# A minibinder on the sheet edge of a peptidyl-prolyl isomerase

The binder covered the N-terminal strand of a eukaryotic peptidyl-prolyl cis-trans isomerase, together with the helix, strands and loops around it. The binder itself had 63 residues, with two strands and a helix joined by loops.

Target sequence: MGSLVLELYWKHAPKTCKNFAELARRGYYNGTKFHRIIKDFMIQGGDPTGTGRGGASIYGKQFEDELHPELKFTGAGILAMANAGPDTNGSQFFITLAPTQWLDGKHTIFGRVCQGMQQRTRSLSGVFPRRSPVRHSDSTHNLT

Starting binder: MKKLEEVRKVRIDFGGKGSSISVSISYRTTEKGYVDRNIPFLDEKYQEEVKKLLEELIKKVNQ

In silico complex, binder last:
Amino acid sequence: MGSLVLELYWKHAPKTCKNFAELARRGYYNGTKFHRIIKDFMIQGGDPTGTGRGGASIYGKQFEDELHPELKFTGAGILAMANAGPDTNGSQFFITLAPTQWLDGKHTIFGRVCQGMQQRTRSLSGVFPRRSPVRHSDSTHNLT
Amino acid sequence: MKKLEEVRKVRIDFGGKGSSISVSISYRTTEKGYVDRNIPFLDEKYQEEVKKLLEELIKKVNQ
């Protein structure tokens, strides 16, 4: 038994993030499988039918891409929408296992895998430059 | 009034039989859980840890 935690990119893909979060909140994804797994490439899921052809968005059957040039498939752990061509996002998503640059500009990237983001996991401390001056009033462990 | 924009994290639980998963939203809107990086980061140490995590996930859901 294990868990994977995803962090959503609301600023880059607000419509896609809303769809994913709402489907998750509705329990739409519960009981589904990662129905397509390709080693060294990606894992794909989010289809309630399990056939690879199912799933719908909260906006209707499908909705438009949210593509940004600064978001590219540069590594593992990128969360993106599966599709059947431009502007065909439904409910299916995938998570990369490696860089997949040939997908750049073809799939909405809307988040990433994060791990131990709750308190202060040691391995992620270097990616939190937001507390920019590590202000000392840190002793309360809340923001200052 | 509940807003989906307060959902920072989504958790996927796995490791049950039949490769099925359970997906739940988790919004820790507190200041500690709200560390927001508005730009995706691609840290080499992060990549190593994420690859190991994903490989372990695949072993559990494929088996």

All structures and binding outcomes here were computed, and none was measured. A script chose the mutations and applied them to the best design so far, called the template. Mutations always refer to the binder.

## 1. K9V and F14Y

This pair was predicted to be very harmful, and the starting design remained the template. In the binder's first strand, K9 had rested on target V5 and M117, while F14 made a backbone hydrogen bond with target G2 and lay against S3. The variant could not be placed reliably, so neither the shorter valine nor the added hydroxyl could be singled out.

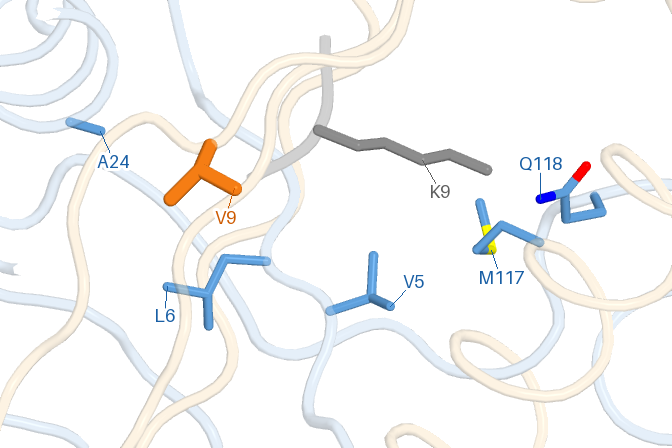
K9V overlaid on the earlier pose near target V5 and M117, with the old side chain gray, the new one orange and target residues blue. Dashes in these pictures mark polar contacts in a single prediction; a bond that most other predictions lack is treated as absent in the text.

## 2. S20W, I25V and D43M

The prediction for these three was strongly harmful, with no dependable docking. Binder S20 had touched target G31, I25 in the second strand had packed against target A24 and R25, and D43 had no steady partner. Tryptophan may have strained the loop, or valine weakened the packing on the target helix.

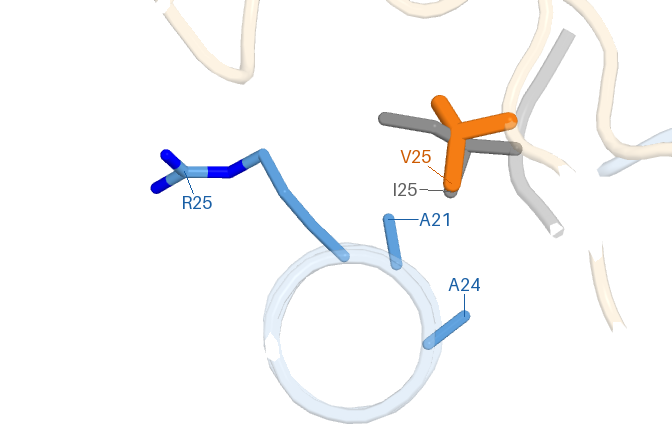
I25V overlaid on the earlier pose beside target A21, A24 and R25.

## 3. F14Y and S19K

Together these were predicted to be helpful, and the variant became the template. Binder Y14 kept phenylalanine's contacts with target G2 and S3, including the backbone bond. K19, like the loop serine before it, only grazed target T32 and K33. Elsewhere, binder K9 left target M117 and binder L53 left target L4. The contacts did not explain the gain, but tyrosine evidently could fit at the strand's end.

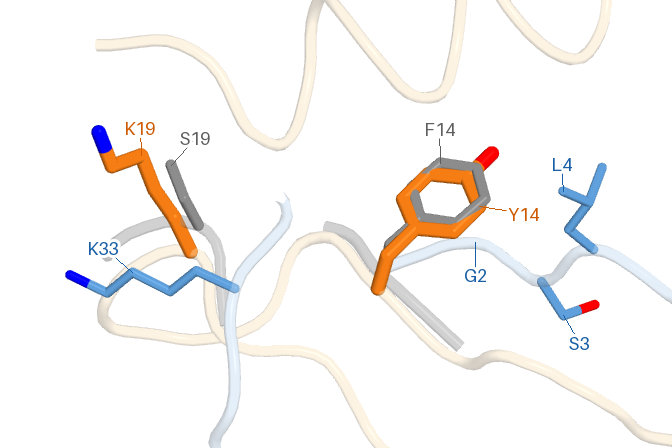
F14Y and S19K with target G2, S3, L4 and K33.

## 4. L4R

L4R was predicted to be harmless but no improvement, so it was not kept. The leucine, early in the first strand, had lain against target A21, E22 and R25. Arginine merely brushed target W10, while binder Y46 gained packing on target V113. The leucine's contacts appeared dispensable.

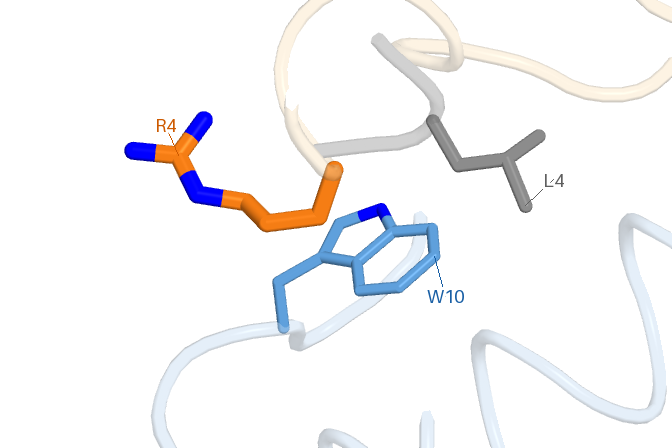
L4R near target W10, with the old binder overlaid on the new pose.

## 5. D43E

Lengthening this loop acid was neutral in the prediction, and the template stayed. Neither side chain held a steady target contact, so an extra methylene with the same charge plausibly mattered little. A new contact between binder Y34 and target E7 brought no evident benefit.

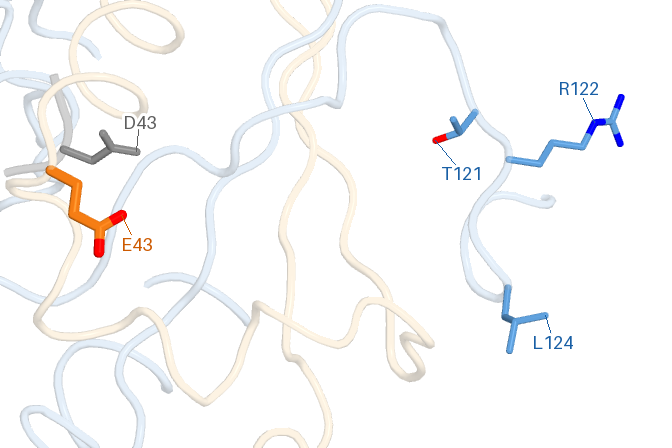
D43E with target T121, R122 and L124.

## 6. R8P, Y27K and T29L

This combination was predicted to be helpful and was carried forward. Binder R8 had paired through its backbone with target L8. Proline, which has no amide hydrogen to donate, lost that bond and just touched target W10. In the second strand, K27 gave up tyrosine's glancing contact with target R25, and position 29 had no steady partner before or after. The binder shifted, so the gain may have come from its overall seating.

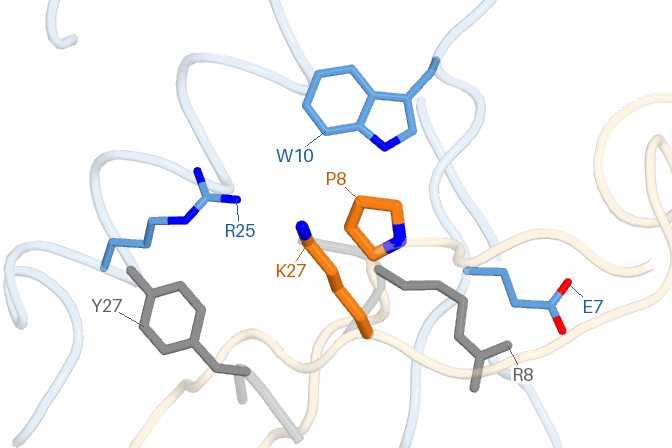
R8P and Y27K with target E7, W10 and R25.

## 7. I21S, E48S and L54Y

These mutations were predicted to be severely harmful, leaving the binding mode uncertain. Binder I21 had made backbone bonds with target G31 and T32 and packed on F34. On the binder helix, L54 had sat against target L4, I95 and L97, while E48 had no regular contact. Serine at 21 removed nonpolar surface, and tyrosine brought bulk and a hydroxyl to a greasy patch. Either could have been costly.

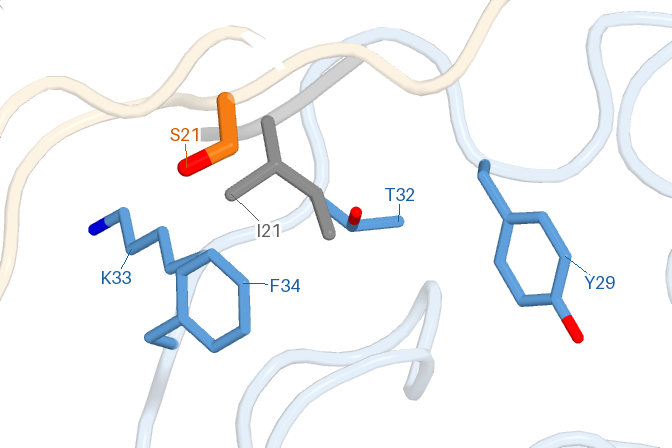
I21S with target Y29, T32, K33 and F34.

## 8. R28S

The prediction was harmless, without a gain, and R28 stayed in the template. This second-strand arginine had scarcely reached target Q118. In a shifted pose, serine lay against target T121, while binder F41 lost target I78. The changes may have offset each other.

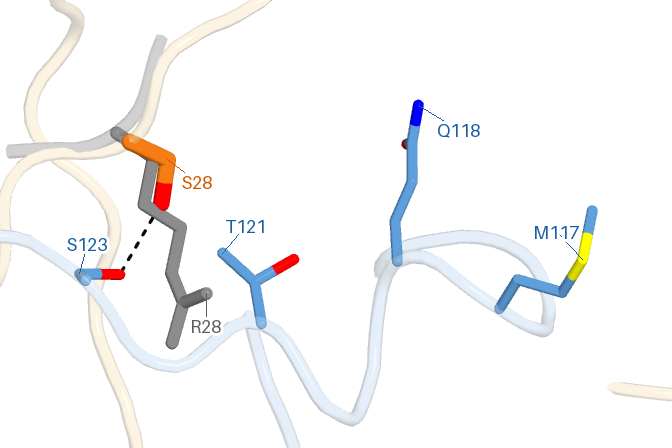
R28S with target M117, Q118, T121 and S123.

## 9. G15D and I21L

A large harmful effect was predicted, and no clear pose emerged. Binder G15 had only skimmed target M1, but its loop may have needed glycine's flexibility. Leucine kept position 21 hydrophobic while moving the branch point, perhaps disturbing the fit on target F34 or the backbone bonds to G31 and T32. Both replacements of I21 came with other mutations, so its importance remained an inference.

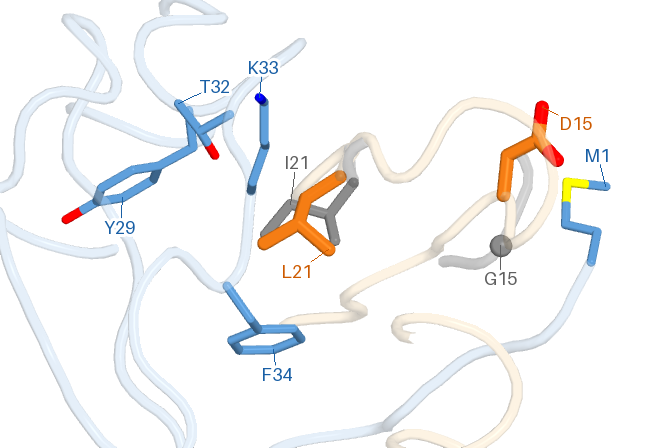
I21L and G15D with target M1, Y29, T32, K33 and F34.

## 10. L53S and L57R

This variant was predicted to be highly harmful to binding and found no convincing placement. Both leucines belonged to the binder helix, L53 against target G116 and L57 against target L4, F34 and I43. Serine offered less packing surface, and arginine probably faced the cost of burying a charge among hydrocarbon side chains.

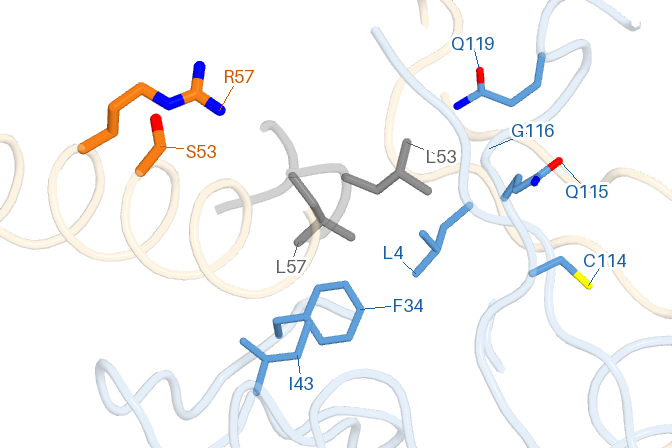
L57R and L53S overlaid on the earlier pose near target L4, F34, I43 and G116.

## 11. D13N, F41W and Q47F

The three together were predicted to be very harmful. Binder N13 grazed target G2 and S3 just as aspartate had. Loop residue F41 had nestled against target Y9, I78 and R112, whereas the larger tryptophan lay on E70, L71 and T74. F47 still covered target G75 and A76 but could not make glutamine's hydrogen bond to the A76 backbone.

The binder shifted, and its K51 also left target A76. New packing of binder R11 on target V5 and binder V23 on target F20 apparently did not compensate.

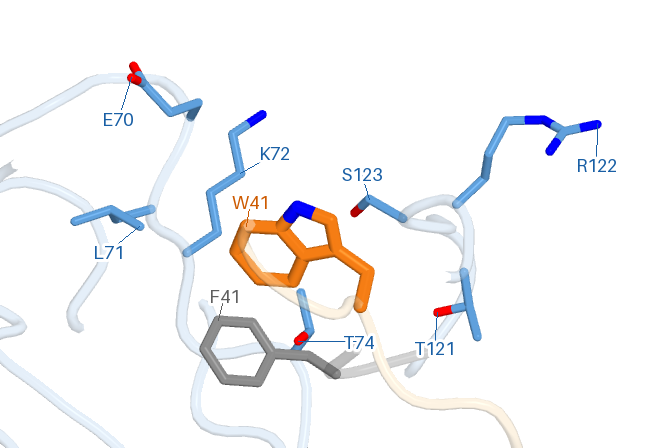
F41W with target E70, L71, K72 and T74.

## 12. Y14T, P40W and L53T

Here the predicted effect was markedly harmful, and the complex was poorly defined. Threonine removed the ring lying on target G2 and S3. Tryptophan replaced a rigid loop proline that had rested on target R112, and L53T put a smaller, polar group over target G116. Lost packing or a reshaped loop could each have contributed.

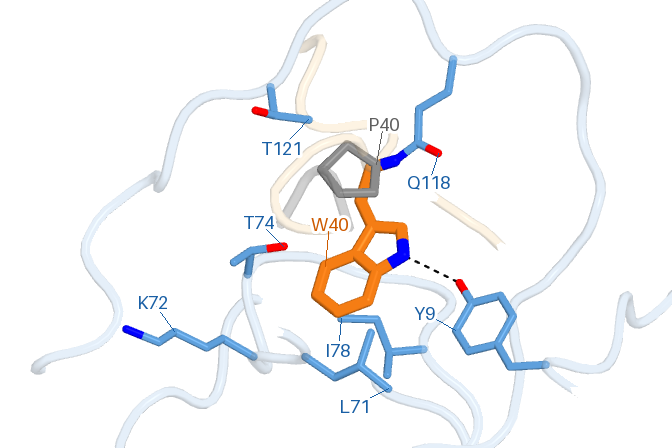
P40W with target Y9, L71, K72, T74 and I78.

## 13. V23Q and K60M

Prediction marked this pair as strongly harmful, with no trustworthy pose. Binder V23 had packed on target A24 and Y29 and made a backbone hydrogen bond to N30, whereas K60 hardly touched target M1. The longer, polar glutamine seemed the likelier cause, since valine suits both a strand and a close nonpolar contact, but it was not tested alone.

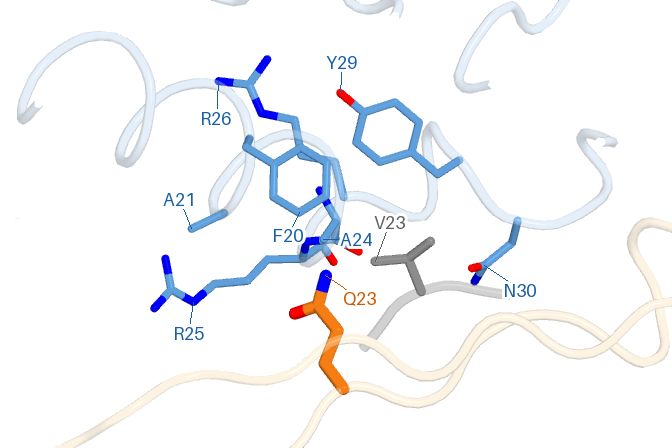
V23Q overlaid on the earlier pose near target A24, Y29 and N30.

## 14. F41L and L57D

These were predicted to be very harmful, and the docking became unreliable. Leucine removed the aromatic ring that had met target Y9, I78 and R112. Aspartate put a charge where leucine had contacted target L4, F34 and I43. With L57R, this suggested that the patch disfavored either sign of charge, although both variants carried a second mutation.

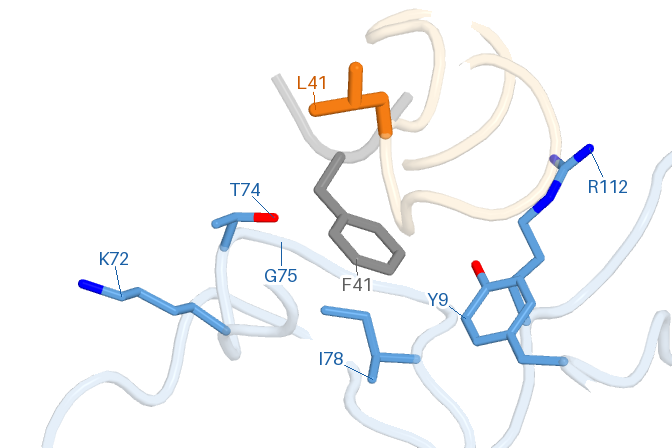
F41L with target Y9, I78 and R112.

## 15. I39M and L54M

The two methionines were predicted to be severely harmful. Loop residue M39 kept target L71 and added Y9, while M54 kept target L4, I95 and L97 and added I43. In the shifted pose, binder D13 also hydrogen-bonded to target S3, and binder K60 to the backbone of target M1. These added contacts did not explain the loss; flexible methionines may have held the geometry less well than branched side chains.

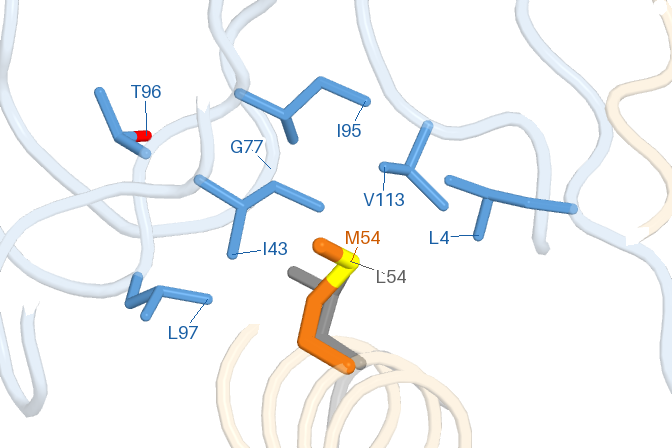
L54M with target L4, I43, I95 and L97.

## 16. K9V

On its own, K9V was predicted to be helpful, and it joined the template. The lysine had packed on target V5 and E7 and formed a salt bridge with E7. Valine kept only V5, but the binder shifted and its R28 took over the salt bridge, while its I12 lost target F34.

Valine's preference for strands may have helped. The same mutation had accompanied a large predicted loss in variant 1, so its effect seemed to depend on the surrounding sequence.

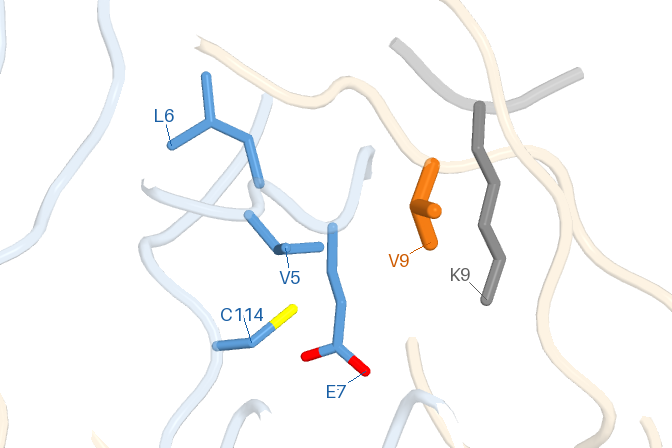
K9V with target V5, L6, E7 and C114.

## 17. D13N and Q47V

This pair came out as highly harmful in the prediction and could not be docked with confidence. Binder D13 had only skirted target G2 and S3, while Q47 had covered target G75 and A76 and bonded to the A76 backbone. Valine, like phenylalanine earlier, could not supply that bond. Both variants also carried D13N, however, so the lost charge could not be ruled out.

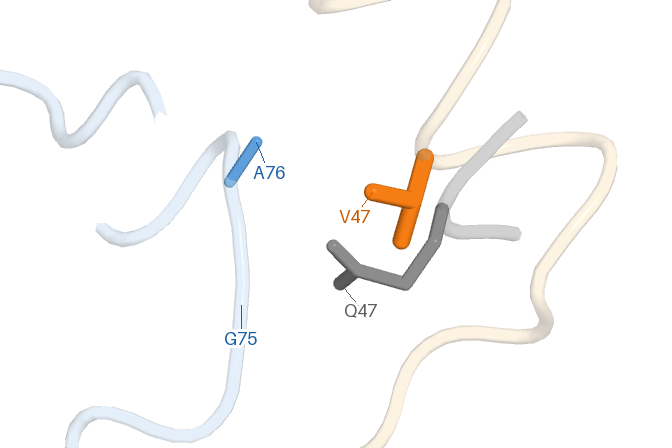
Q47V with target G75 and A76.

## 18. Y14L and K19L

The double leucine variant was predicted to be very harmful and had no well-defined pose. Binder Y14 had lain over target G2 and S3, while K19 only brushed target T32 and K33. As with Y14T, losing the flat ring may have loosened the strand's end, though a hydrophobic residue at 19 could also have upset the loop.

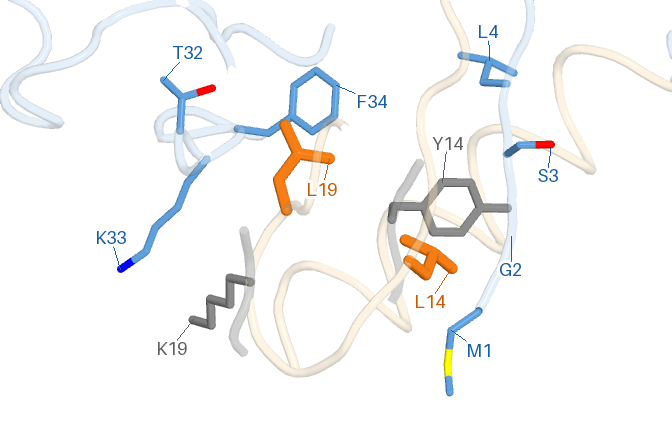
K19L and Y14L overlaid on the earlier pose near target G2, S3, T32 and K33.

## 19. S20W and Y46W

The predicted outcome was strongly harmful. Binder W20 kept target G31 and added T32. On the helix, Y46 had hydrogen-bonded to the backbone of target G77 and V113 and packed on V113 and Q115. Tryptophan lay on target C114 and Q115 without those bonds, and binder L57 gained target I43. Losing the tyrosine hydroxyl was a plausible cause, although S20W had also appeared in the unfavorable variant 2.

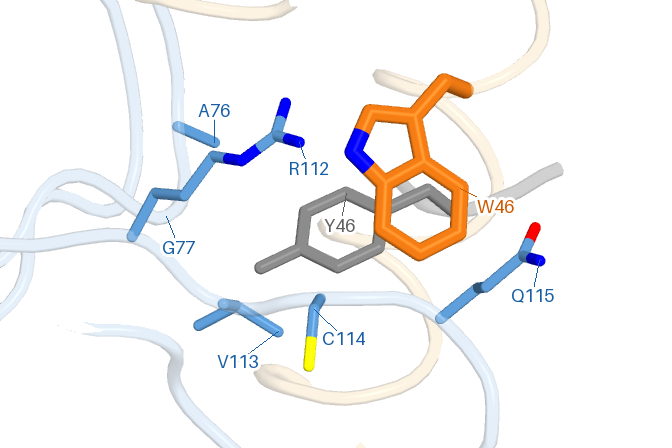
Y46W with target G77, V113, C114 and Q115.

## What the predictions favor on this target

The best design was variant 16, carrying R8P, K9V, F14Y, S19K, Y27K and T29L. It was predicted to bind far better than the start, with a confidently modelled interface.

Final binder: MKKLEEVPVVRIDYGGKGKSISVSISKRLTEKGYVDRNIPFLDEKYQEEVKKLLEELIKKVNQ

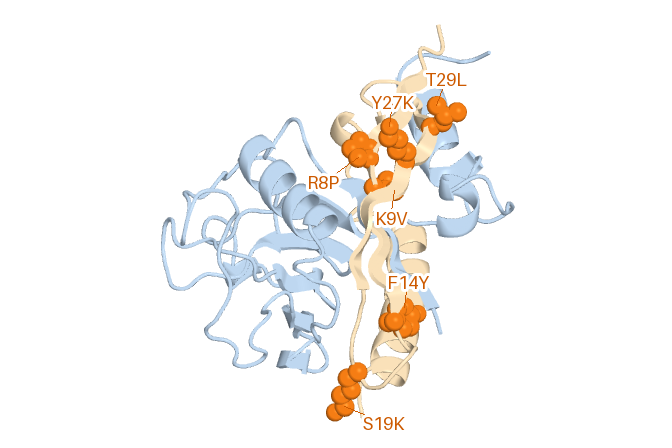
The final complex, with the target pale blue, the binder pale orange and side chains that differ from the start as orange spheres.

The predictions favor a binder that extends the target's sheet, with binder V10, I12 and Y14 pairing with target L6, L4 and G2. Valine suited position 9 in the final context, with binder R28 meeting target E7, and an aromatic ring seemed to suit 14. Beside this strand, branched nonpolar residues at binder 21, 23 and 25 covered target F34, Y29 and A24.

On the helix, the favored pattern was leucine at 53, 54 and 57 and isoleucine at 58, against target M117, L4, F34, I43, I95 and L97. Binder Y46 and Q47 supplied hydrogen bonds to the backbone of target G77, V113 and A76, and binder F41 sat against target Y9, I78 and R112. Binder positions 4 and 43 tolerated the substitutions tried singly.

The predictions argue against charge or polarity on the helix's hydrophobic face, resizing F41, or removing the hydrogen-bonding groups at 46 and 47. These cautions all came from combined mutations, so they are less certain for any one position. Extra contacts alone did not ensure better predicted binding.